# Mutating a nanobody against a Paracoccus head-tail adaptor protein

The surface this nanobody covers on the Paracoccus head-tail adaptor protein is mostly loop, including the N-terminal stretch. Strands contribute a proline, a methionine and a leucine, and a helical segment adds two arginines. All structures here are generated by models, and the effects on binding are predicted from them, not measured.

Target sequence: MFTSNNLMRSATFFQPIKGRDADGKRIIEEVERFTVPAGLKPLRGGESVMQARLTARSPAIVTVMADSRTRTVTSEWVLLISGRRYEAKEDPRESEDFSLLELLVEAVG

Starting nanobody: EVQLVESGGGLVQAGGSLRLSCVASGITLKNGFTAWYRQPPGNERDWVATIQGDNTMYADSVKGRFTVSRDNAKNTLYLQMNSLEPEDTATYYCWDLKARIWGQGTLVTVSS

The predicted pose of the binder on its target:
């Protein structure tokens, strides 16, 4: 509770960029852009809801410091937090005082 | 009433140094998460550095040049800025996560 808004982790953000390799094959390159302090708060559905879906999904809220870089994040960007991969599912939501951004993210597995 | 008051800004030549201060009243910084942000002219406020306990983090653009610190006895946050560049020109603000407030800011102008 006194640490409920603790931004103790770091999140590294990667932008997916569509391109082609030397052979002309379509690829998506995940380009590392920046690393910032981050908070991670897992979201839970009921166990019965998760089991009914047949595929486990791990939604979470990531909170990051707002700056000109984090404001460029959109859906489909990739985050690495404590060695785990997350995908942004929505554009970031800015806090009321404009200091923080909240992102709905999801990890698979 | 909770207040954060920044000071120490001014005009400085590129390559120079400044030390900013942020004095807090109405809250205790020791156990908090506090940060420096800056707002370049015509732009939004951008995060610069954070301190929580002994943990510090810095924006890539300032790593190795800026150092954030806290004096618990004076309830004051500091930002030591070295090797200043014209791109560091901004109004600098301190901010505290628990209180969710901004100070009034202190202007830093770096001339080439």
């Amino acid at each position: 509770m006194f640490t409920s808004n603790n931004l103790m982790r770091s999140a590294t953000f990667f932008q997916p960029i569509k391109g082609r390799d030397a052979d002309g094959k379509r690829i998506i390159e995940e380009v590392e852009r920046f690393t910032v302090p981050a908070g991670l708060k897992p979201l839970r559905g009921g166990e019965s809801v998760m089991q009914a879906r047949l595929t486990a999904r791990s939604p979470a809220i990531v909170t990051v410091m707002a700056d000109s870089r984090t404001r460029t994040v959109t859906s489909e960007w990739v985050l690495l937090i404590s060695g785990r991969r997350y995908e942004a599912k929505e554009d970031p939501r800015e806090s009321e005082d404009f200091s923080l951004l909240e992102l709905l993210v999801e990890a698979v597995g | 009433e909770v207040q954060l008051v920044e000071s120490g800004g001014g005009l400085v030549q590129a390559g120079g140094s400044l030390r900013l201060s942020c004095v807090a009243s109405g809250i205790t910084l020791k156990n908090g998460f506090t940060a420096w942000y800056r707002q370049p002219p015509g732009n939004e406020r951008d995060w610069v550095a954070t301190i929580q306990g002994d943990n510090t983090m810095y924006a890539d653009s300032v790593k190795g040049r800026f150092t954030v610190s806290r004096d618990n006895a004076k309830n004051t946050l500091y930002l030591q800025m070295n090797s200043l560049e014209p791109e560091d020109t901004a109004t600098y603000y301190c901010w505290d996560l628990k209180a969710r407030i901004w100070g009034q800011g202190t202007l830093v102008t770096v001339s080439s």

Numbering is sequential along each chain, with no antibody scheme applied.

Initially, the binder's framework supplies much of the interface. Its E44 and D46 form salt bridges with target R71, W47 lies against target P37 and M65, and Y37 and W102 meet target S99. Among the binder's loops, F33 in CDR1 touches target L7 and M65, M57 in CDR2 rests on target P37, and W95 in CDR3 hydrogen-bonds to target D97. This nanobody is the first working design, and each mutant is built from and compared with the working design of the moment.

## F33V, M57I and L97S

The mutant carrying F33V, M57I and L97S, one in each CDR, ranks far worse. The original residues touch target L7 and M65, P37, and N5, respectively. Lost hydrophobic surface is a possible cause, but the mutant has no reliable pose to confirm it.

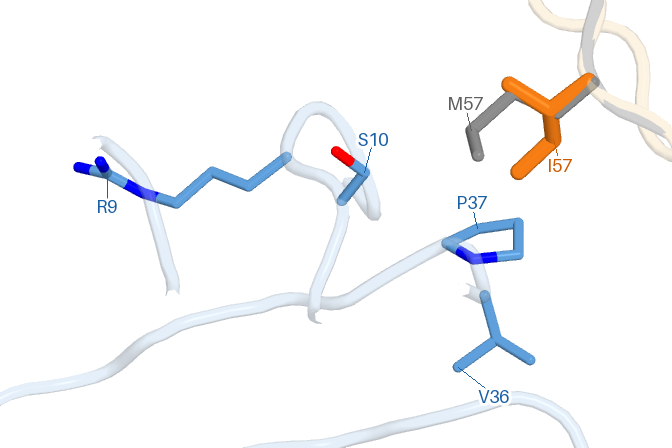
M57I is laid onto the earlier pose near target V36 and P37, with the old side chain gray, the new one orange and target residues blue. Dashes in these pictures mark polar contacts in a single prediction; the discussion ignores those that don't recur across predictions.

## G53D and A59W

Together, G53D and A59W in CDR2 are predicted to boost binding. Alanine only grazes target R69, whereas tryptophan packs against both R69 and F34. Position 53 has no consistent contact before or after, so the broad indole ring is the likelier contributor, though it isn't tested alone. Both mutations join the working design.

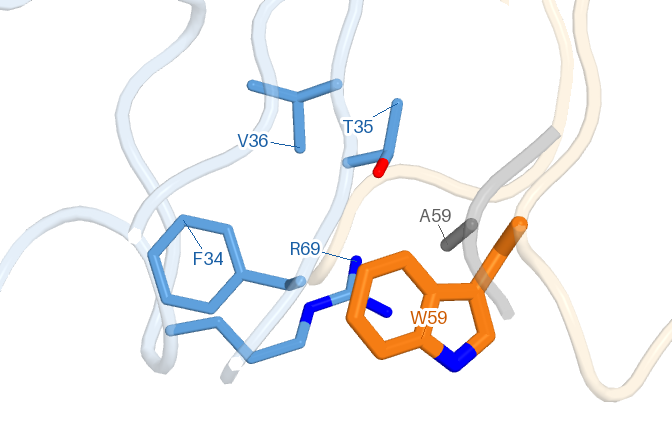
A59W is shown with target F34, V36 and R69.

## F33Y, N55S and L97D

With F33Y, N55S and L97D, the nanobody underperforms in silico. Tyrosine keeps target L7 and M65 but gives up M8 and P37, and the CDR2 serine loses a faint touch on M8. Aspartate trades packing on target L100 for a hydrogen bond to S4, which may not repay the lost nonpolar contact.

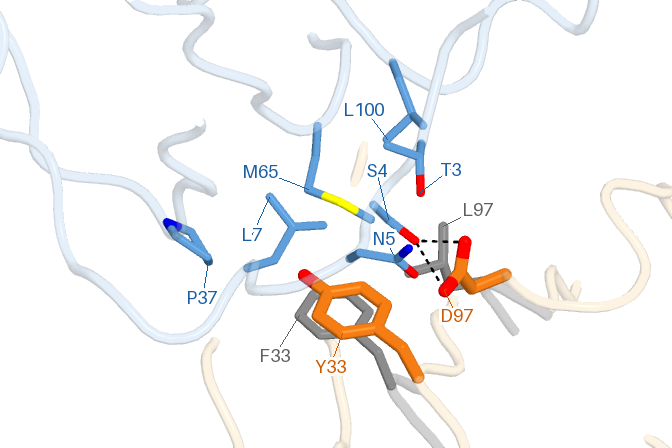
F33Y and L97D appear with target S4, L7, M65 and L100.

## T50H, L97H and R100I

Combining T50H, L97H and R100I gives a mutant that scores far below the working design. In CDR3, isoleucine loses the arginine's salt bridge to target D97 and its packing on L100. Binder H50 in CDR2 keeps target P37 but drops M8, while binder H97 moves from target L100 to F2. The broken charge pair is one plausible cost among several.

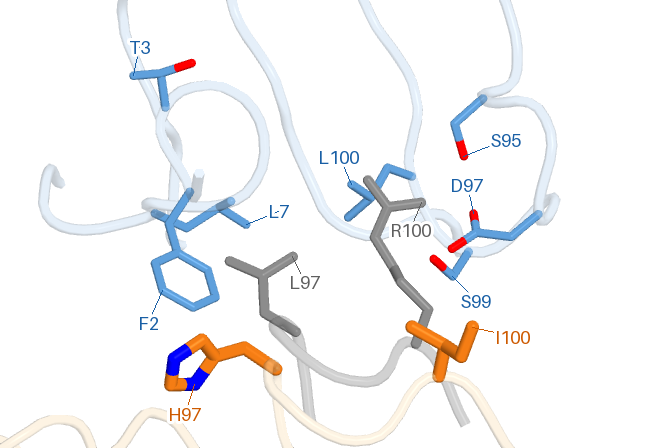
R100I and L97H are drawn with target F2, D97 and L100.

## W95Y and L97R

The CDR3 double mutant W95Y, L97R is expected to be a weaker binder. In a shifted pose, tyrosine hydrogen-bonds to target D97 and S99, and arginine forms a salt bridge with that same aspartate. Both positions let go of target L100, however, suggesting that the added polar contacts don't compensate for leaving this leucine.

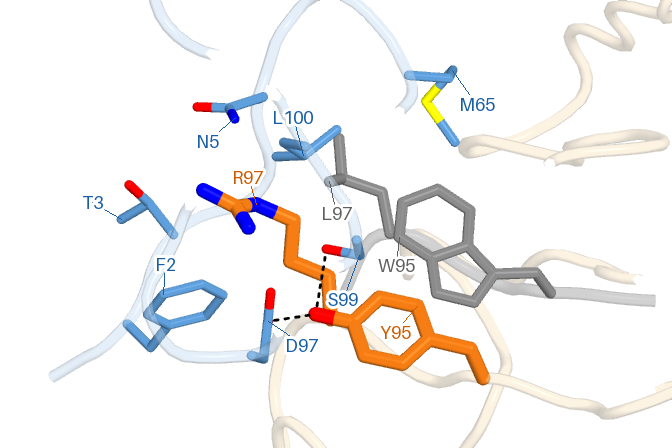
W95Y and L97R are shown beside target D97, S99 and L100.

## T50D and R100M

Pairing T50D with R100M is predicted to diminish binding sharply. No dependable pose emerges, so any explanation rests on the old contacts. Aspartate puts a charge where threonine meets nonpolar target M8 and P37, and methionine cannot reproduce the salt bridge to target D97.

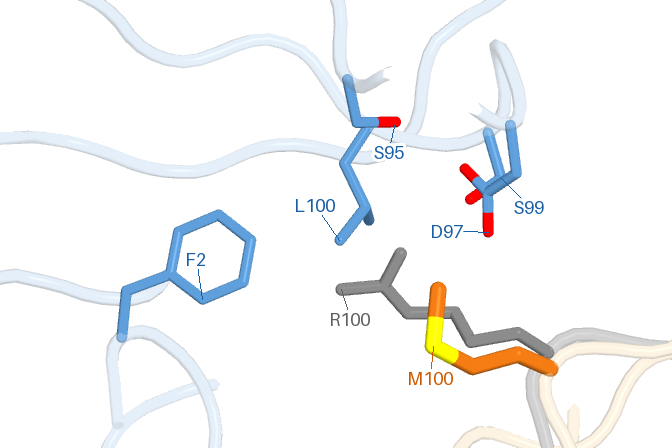
R100M is overlaid on the earlier pose near target D97 and L100.

## F33L, M57L and L97F

The all-hydrophobic set F33L, M57L and L97F ranks much worse. Binder L33 retains only target L7, losing M8, P37 and M65, while binder L57 keeps target P37 but loses M8 and S10. The new phenylalanine adds target L7 to L100, apparently too little to offset thinner packing elsewhere in this combination.

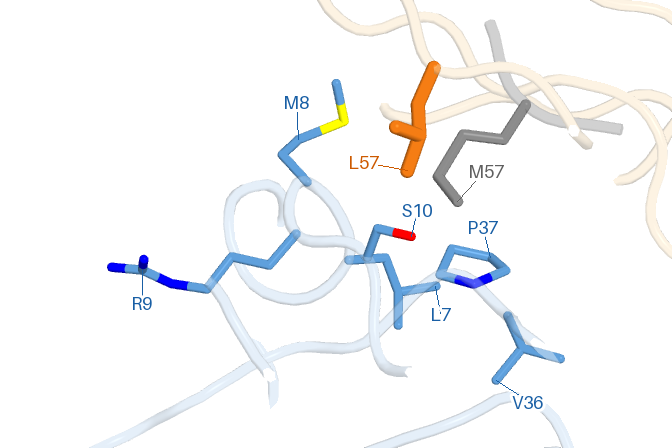
M57L appears with target M8, S10 and P37.

## T50E and T56N

The CDR2 mutant with T50E and T56N underperforms badly in silico and cannot be placed with confidence. Binder T50 sits on target M8 and P37, whereas T56 only brushes M8. An acid at position 50 again looks ill suited to that nonpolar patch, though neither acid is tried alone.

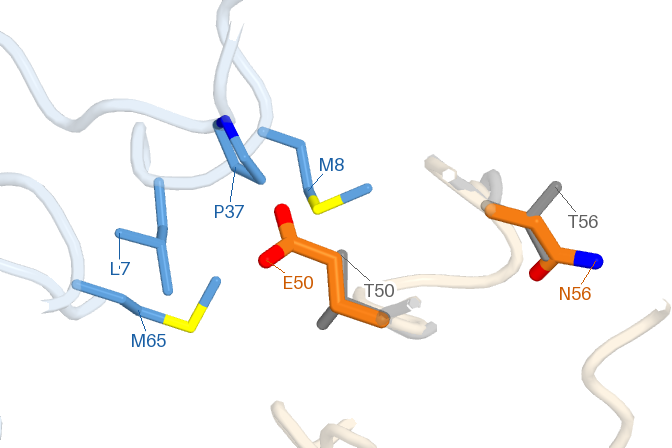
T50E and T56N are laid onto the earlier pose beside target M8 and P37.

## L97Y

On its own, L97Y in CDR3 scores above the working design. Tyrosine preserves the contact with target L100 and also reaches L7, while binder D46 gains packing on target R69. The larger ring plausibly helps by spanning the target's strand and N-terminal loop. L97Y is carried forward alongside G53D and A59W.

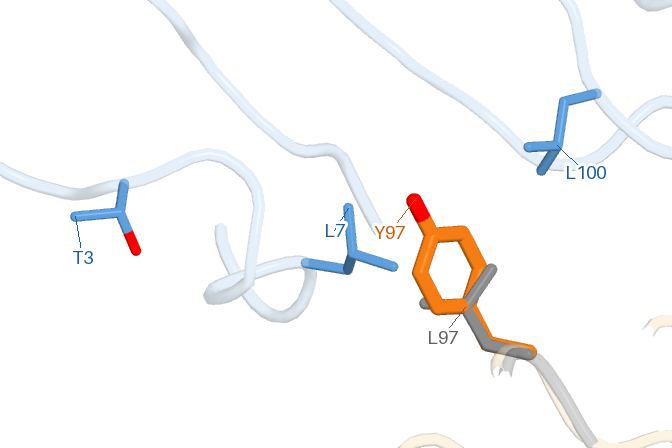
L97Y is shown with target T3, L7 and L100.

## Q52S

The single mutant Q52S is expected to be a much weaker binder. This CDR2 glutamine hydrogen-bonds to the backbone of target N5 and L7. Serine still touches M8 but makes neither bond, and binder T50 also loses target M8 and P37. Serine is probably too short to hold the target's loop as the amide does.

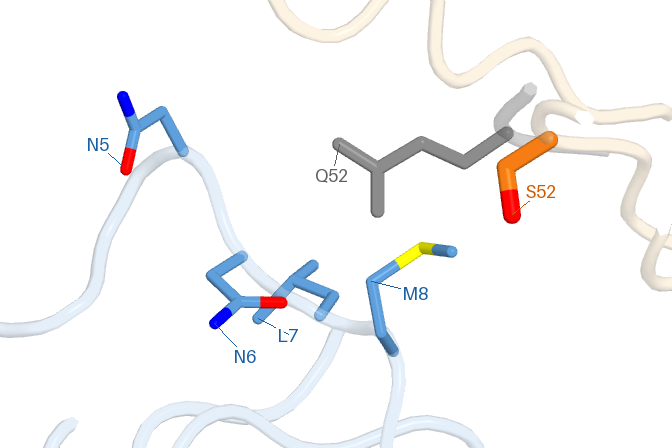
Q52S is drawn beside target N5, L7 and M8.

## M57T and Y97G

Introducing M57T and Y97G is predicted to diminish binding. Threonine holds target P37 but not M8, S10 or V36, and glycine has no side chain to offer target L7 or L100. The pose shifts, consistent with both CDR2 and CDR3 losing support.

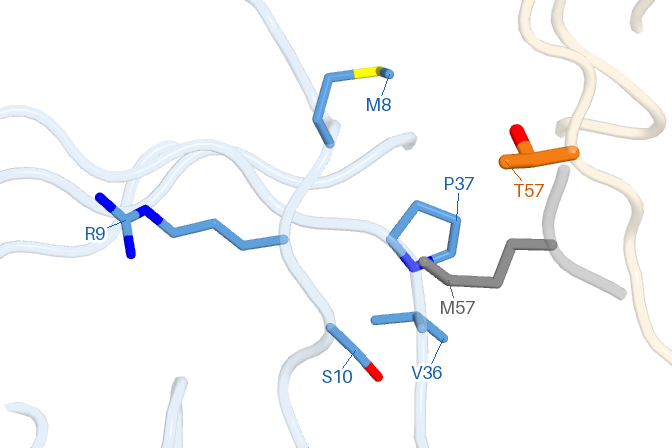
M57T appears with target M8, S10, V36 and P37.

## T28S and M57Y

With T28S and M57Y, the mutant ranks about level with the working design, which stays unchanged. Position 28 in CDR1 makes no lasting contact either way. Tyrosine keeps target P37 and exchanges M8, S10 and V36 for L7. Elsewhere, binder Y37 regains target S99 while binder F33 loses target M8 and P37, so gains and losses may cancel.

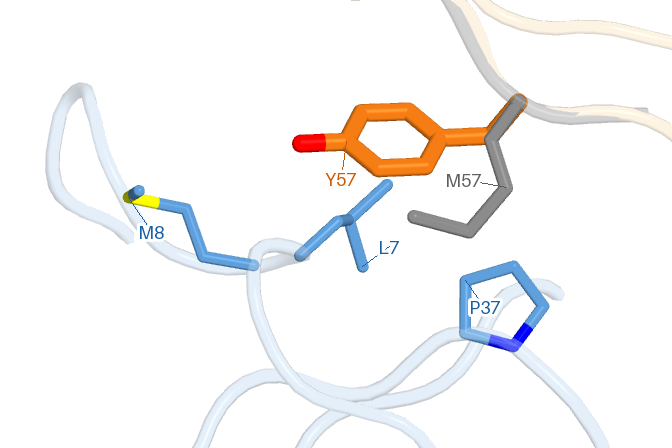
M57Y is shown with target L7, M8 and P37, the old binder laid onto the new pose.

## M57W, W59E and R100K

The triple mutant M57W, W59E, R100K scores below the working design. The pose moves, and despite its bulk binder W57 contacts only target P37. Glutamate gives up the ring packing on target F34 and R69, merely skimming D67 and R69. Lysine stays positive yet loses the salt bridge to target D97, a reminder that matching charge does not guarantee matching geometry.

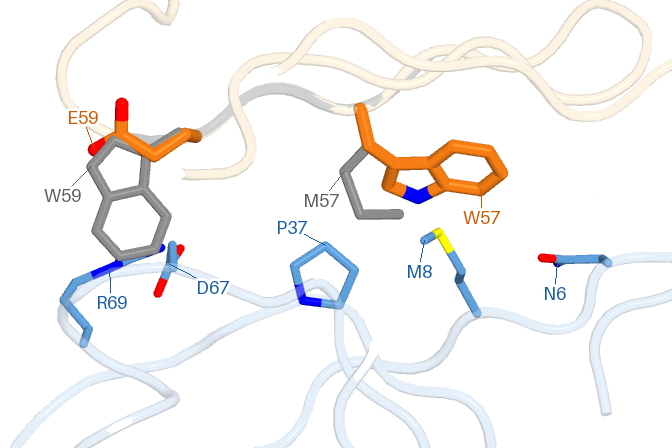
M57W and W59E appear with target P37, D67 and R69, the old binder overlaid on the new pose.

## Y97R

By itself, Y97R ranks far worse. Tyrosine lies against target L7 and L100, whereas arginine hardly reaches L100 and forms no salt bridge here. These leucines seem to suit a broad, uncharged ring much better than a flexible cation.

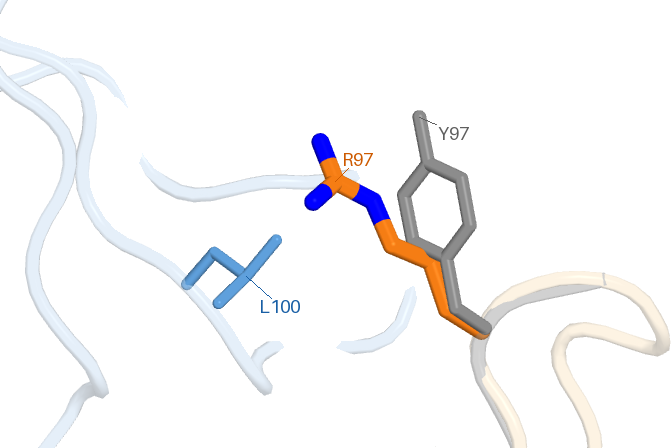
Y97R is drawn with target L100, the old binder laid onto the new pose.

## A35G, Q52R and R100Q

Together, A35G, Q52R and R100Q are predicted to diminish binding greatly, and no trustworthy pose results. The CDR1 alanine only grazes target M65. The other mutations replace the glutamine bonded to the target's N5 and L7 backbone and the arginine paired with target D97, making them the likelier causes.

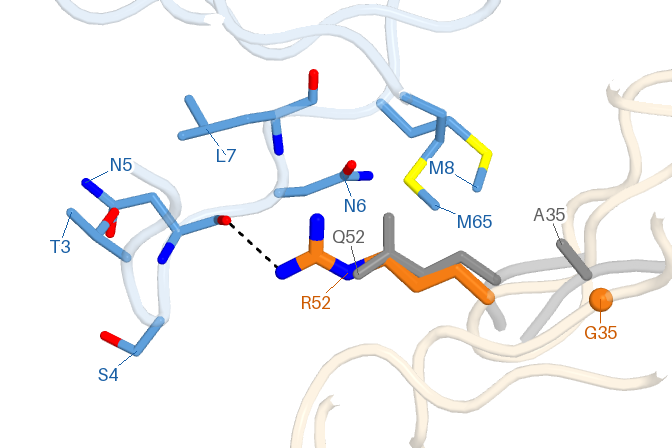
Q52R and A35G are shown with target N5, L7, M8 and M65.

## Q52F, M57I and Y97I

A mutant bearing Q52F, M57I and Y97I underperforms in silico. Phenylalanine touches target M8, but its ring cannot make glutamine's hydrogen bonds. In the altered pose, binder I57 keeps only target P37, and binder I97 leaves target L7 and L100 for F2 and T3. The new packing apparently falls short of what it replaces.

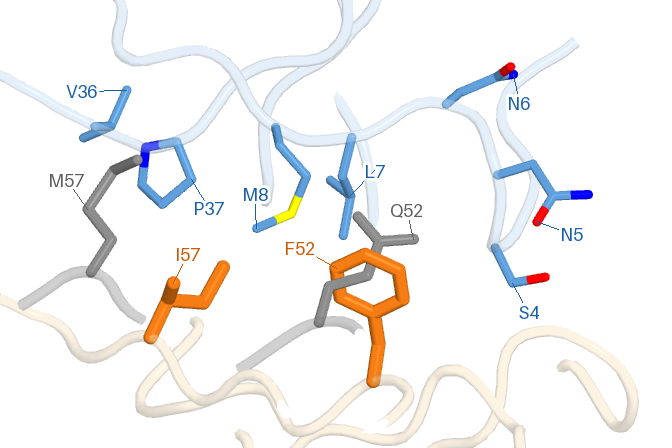
M57I and Q52F appear beside target L7, M8 and P37.

## A35G, N55Y and Y97M

The combination of A35G, N55Y and Y97M ranks worse. Glycine loses a marginal contact with target M65, and tyrosine rests on M8, as asparagine does. Methionine moves to target F2, away from L7 and L100, while binder W47 loses target M65. Either loss of hydrophobic packing could contribute.

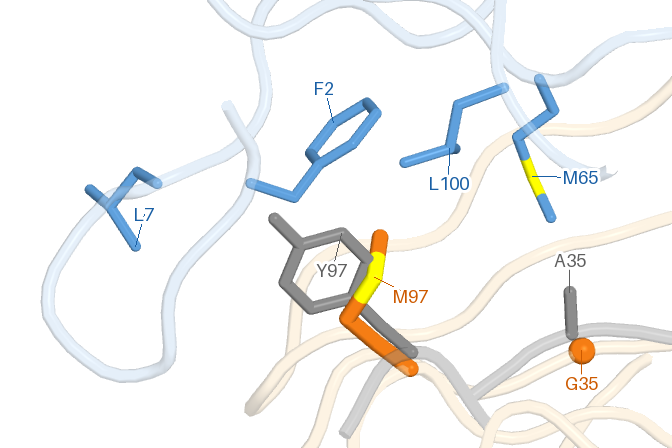
Y97M and A35G are drawn with target F2, L7, M65 and L100.

## T28S, F33L and M57Y

With T28S, F33L and M57Y, the mutant outperforms the working design in silico, and all three are kept. The pose shifts: binder L33 retains target M65 and swaps L7, M8 and P37 for F2, while binder Y57 covers target M8 and P37. Binder S28 has no steady contact.

Because T28S and M57Y are neutral as a pair on the same working design, F33L makes the difference here. Yet it also appears in the much lower-ranked mutant with M57L and L97F, so its value probably depends on its neighbours.

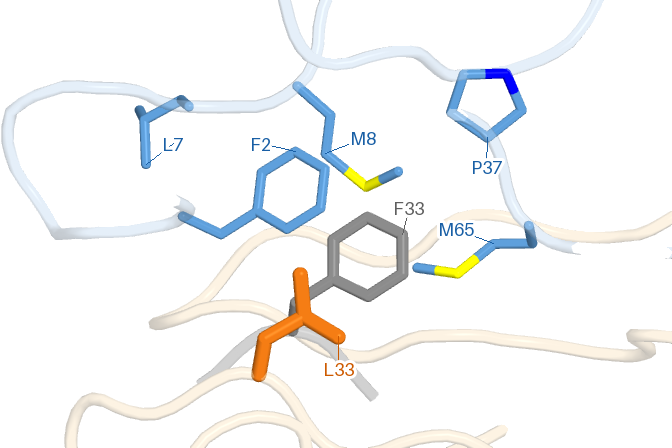
F33L is shown with target F2, L7, M8, P37 and M65.

## The design with T28S, F33L, G53D, M57Y, A59W and L97Y

That last mutant is the best overall. It has a confidently modelled interface and is expected to be a much stronger binder than the starting nanobody.

Final sequence: EVQLVESGGGLVQAGGSLRLSCVASGISLKNGLTAWYRQPPGNERDWVATIQDDNTYYWDSVKGRFTVSRDNAKNTLYLQMNSLEPEDTATYYCWDYKARIWGQGTLVTVSS

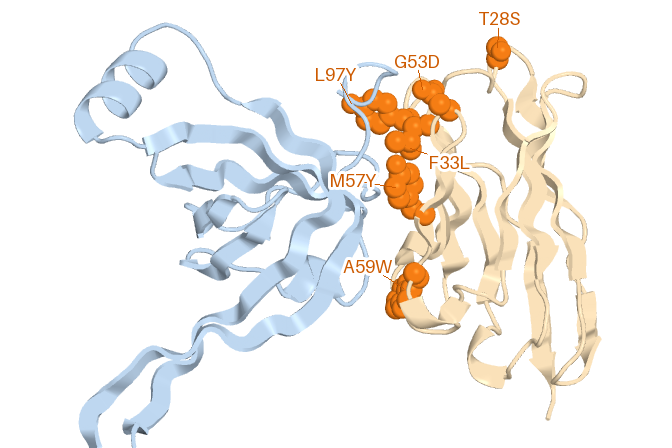
The whole final complex shows the target in pale blue and the binder in pale orange, with side chains that differ from the start as orange spheres.

## What this target wants from a binder

The predictions favor hydrophobic and aromatic side chains over the target's nonpolar patches. The clearest case is tyrosine at binder position 97, which ends up on target F2 and L100. Leucine at binder 33 covers target F2 and M65 when accompanied by Y57 on target M8 and P37. Tryptophan at binder 59 lies against target D67 and R69.

They also favor glutamine at binder 52, whose amide bonds to the backbone of target T3, N6 and M8 in the final model, while neighbouring D53 bonds to target S4. Binder Y37, W95 and W102 hold the target's D97–L100 segment, W47 covers target P37 and M65, and the acids E44 and D46 pair with target R71. The framework residues are never mutated, so their importance is inferred from contacts alone.

The changes most clearly disfavored on the binder are serine at 52 and arginine at 97. Every mutant that replaces binder T50 or R100 also ranks lower, although always with other mutations present, and neither residue is among the final contacts. More generally, the predictions discourage trading packing on target L100 for an extra hydrogen bond or salt bridge.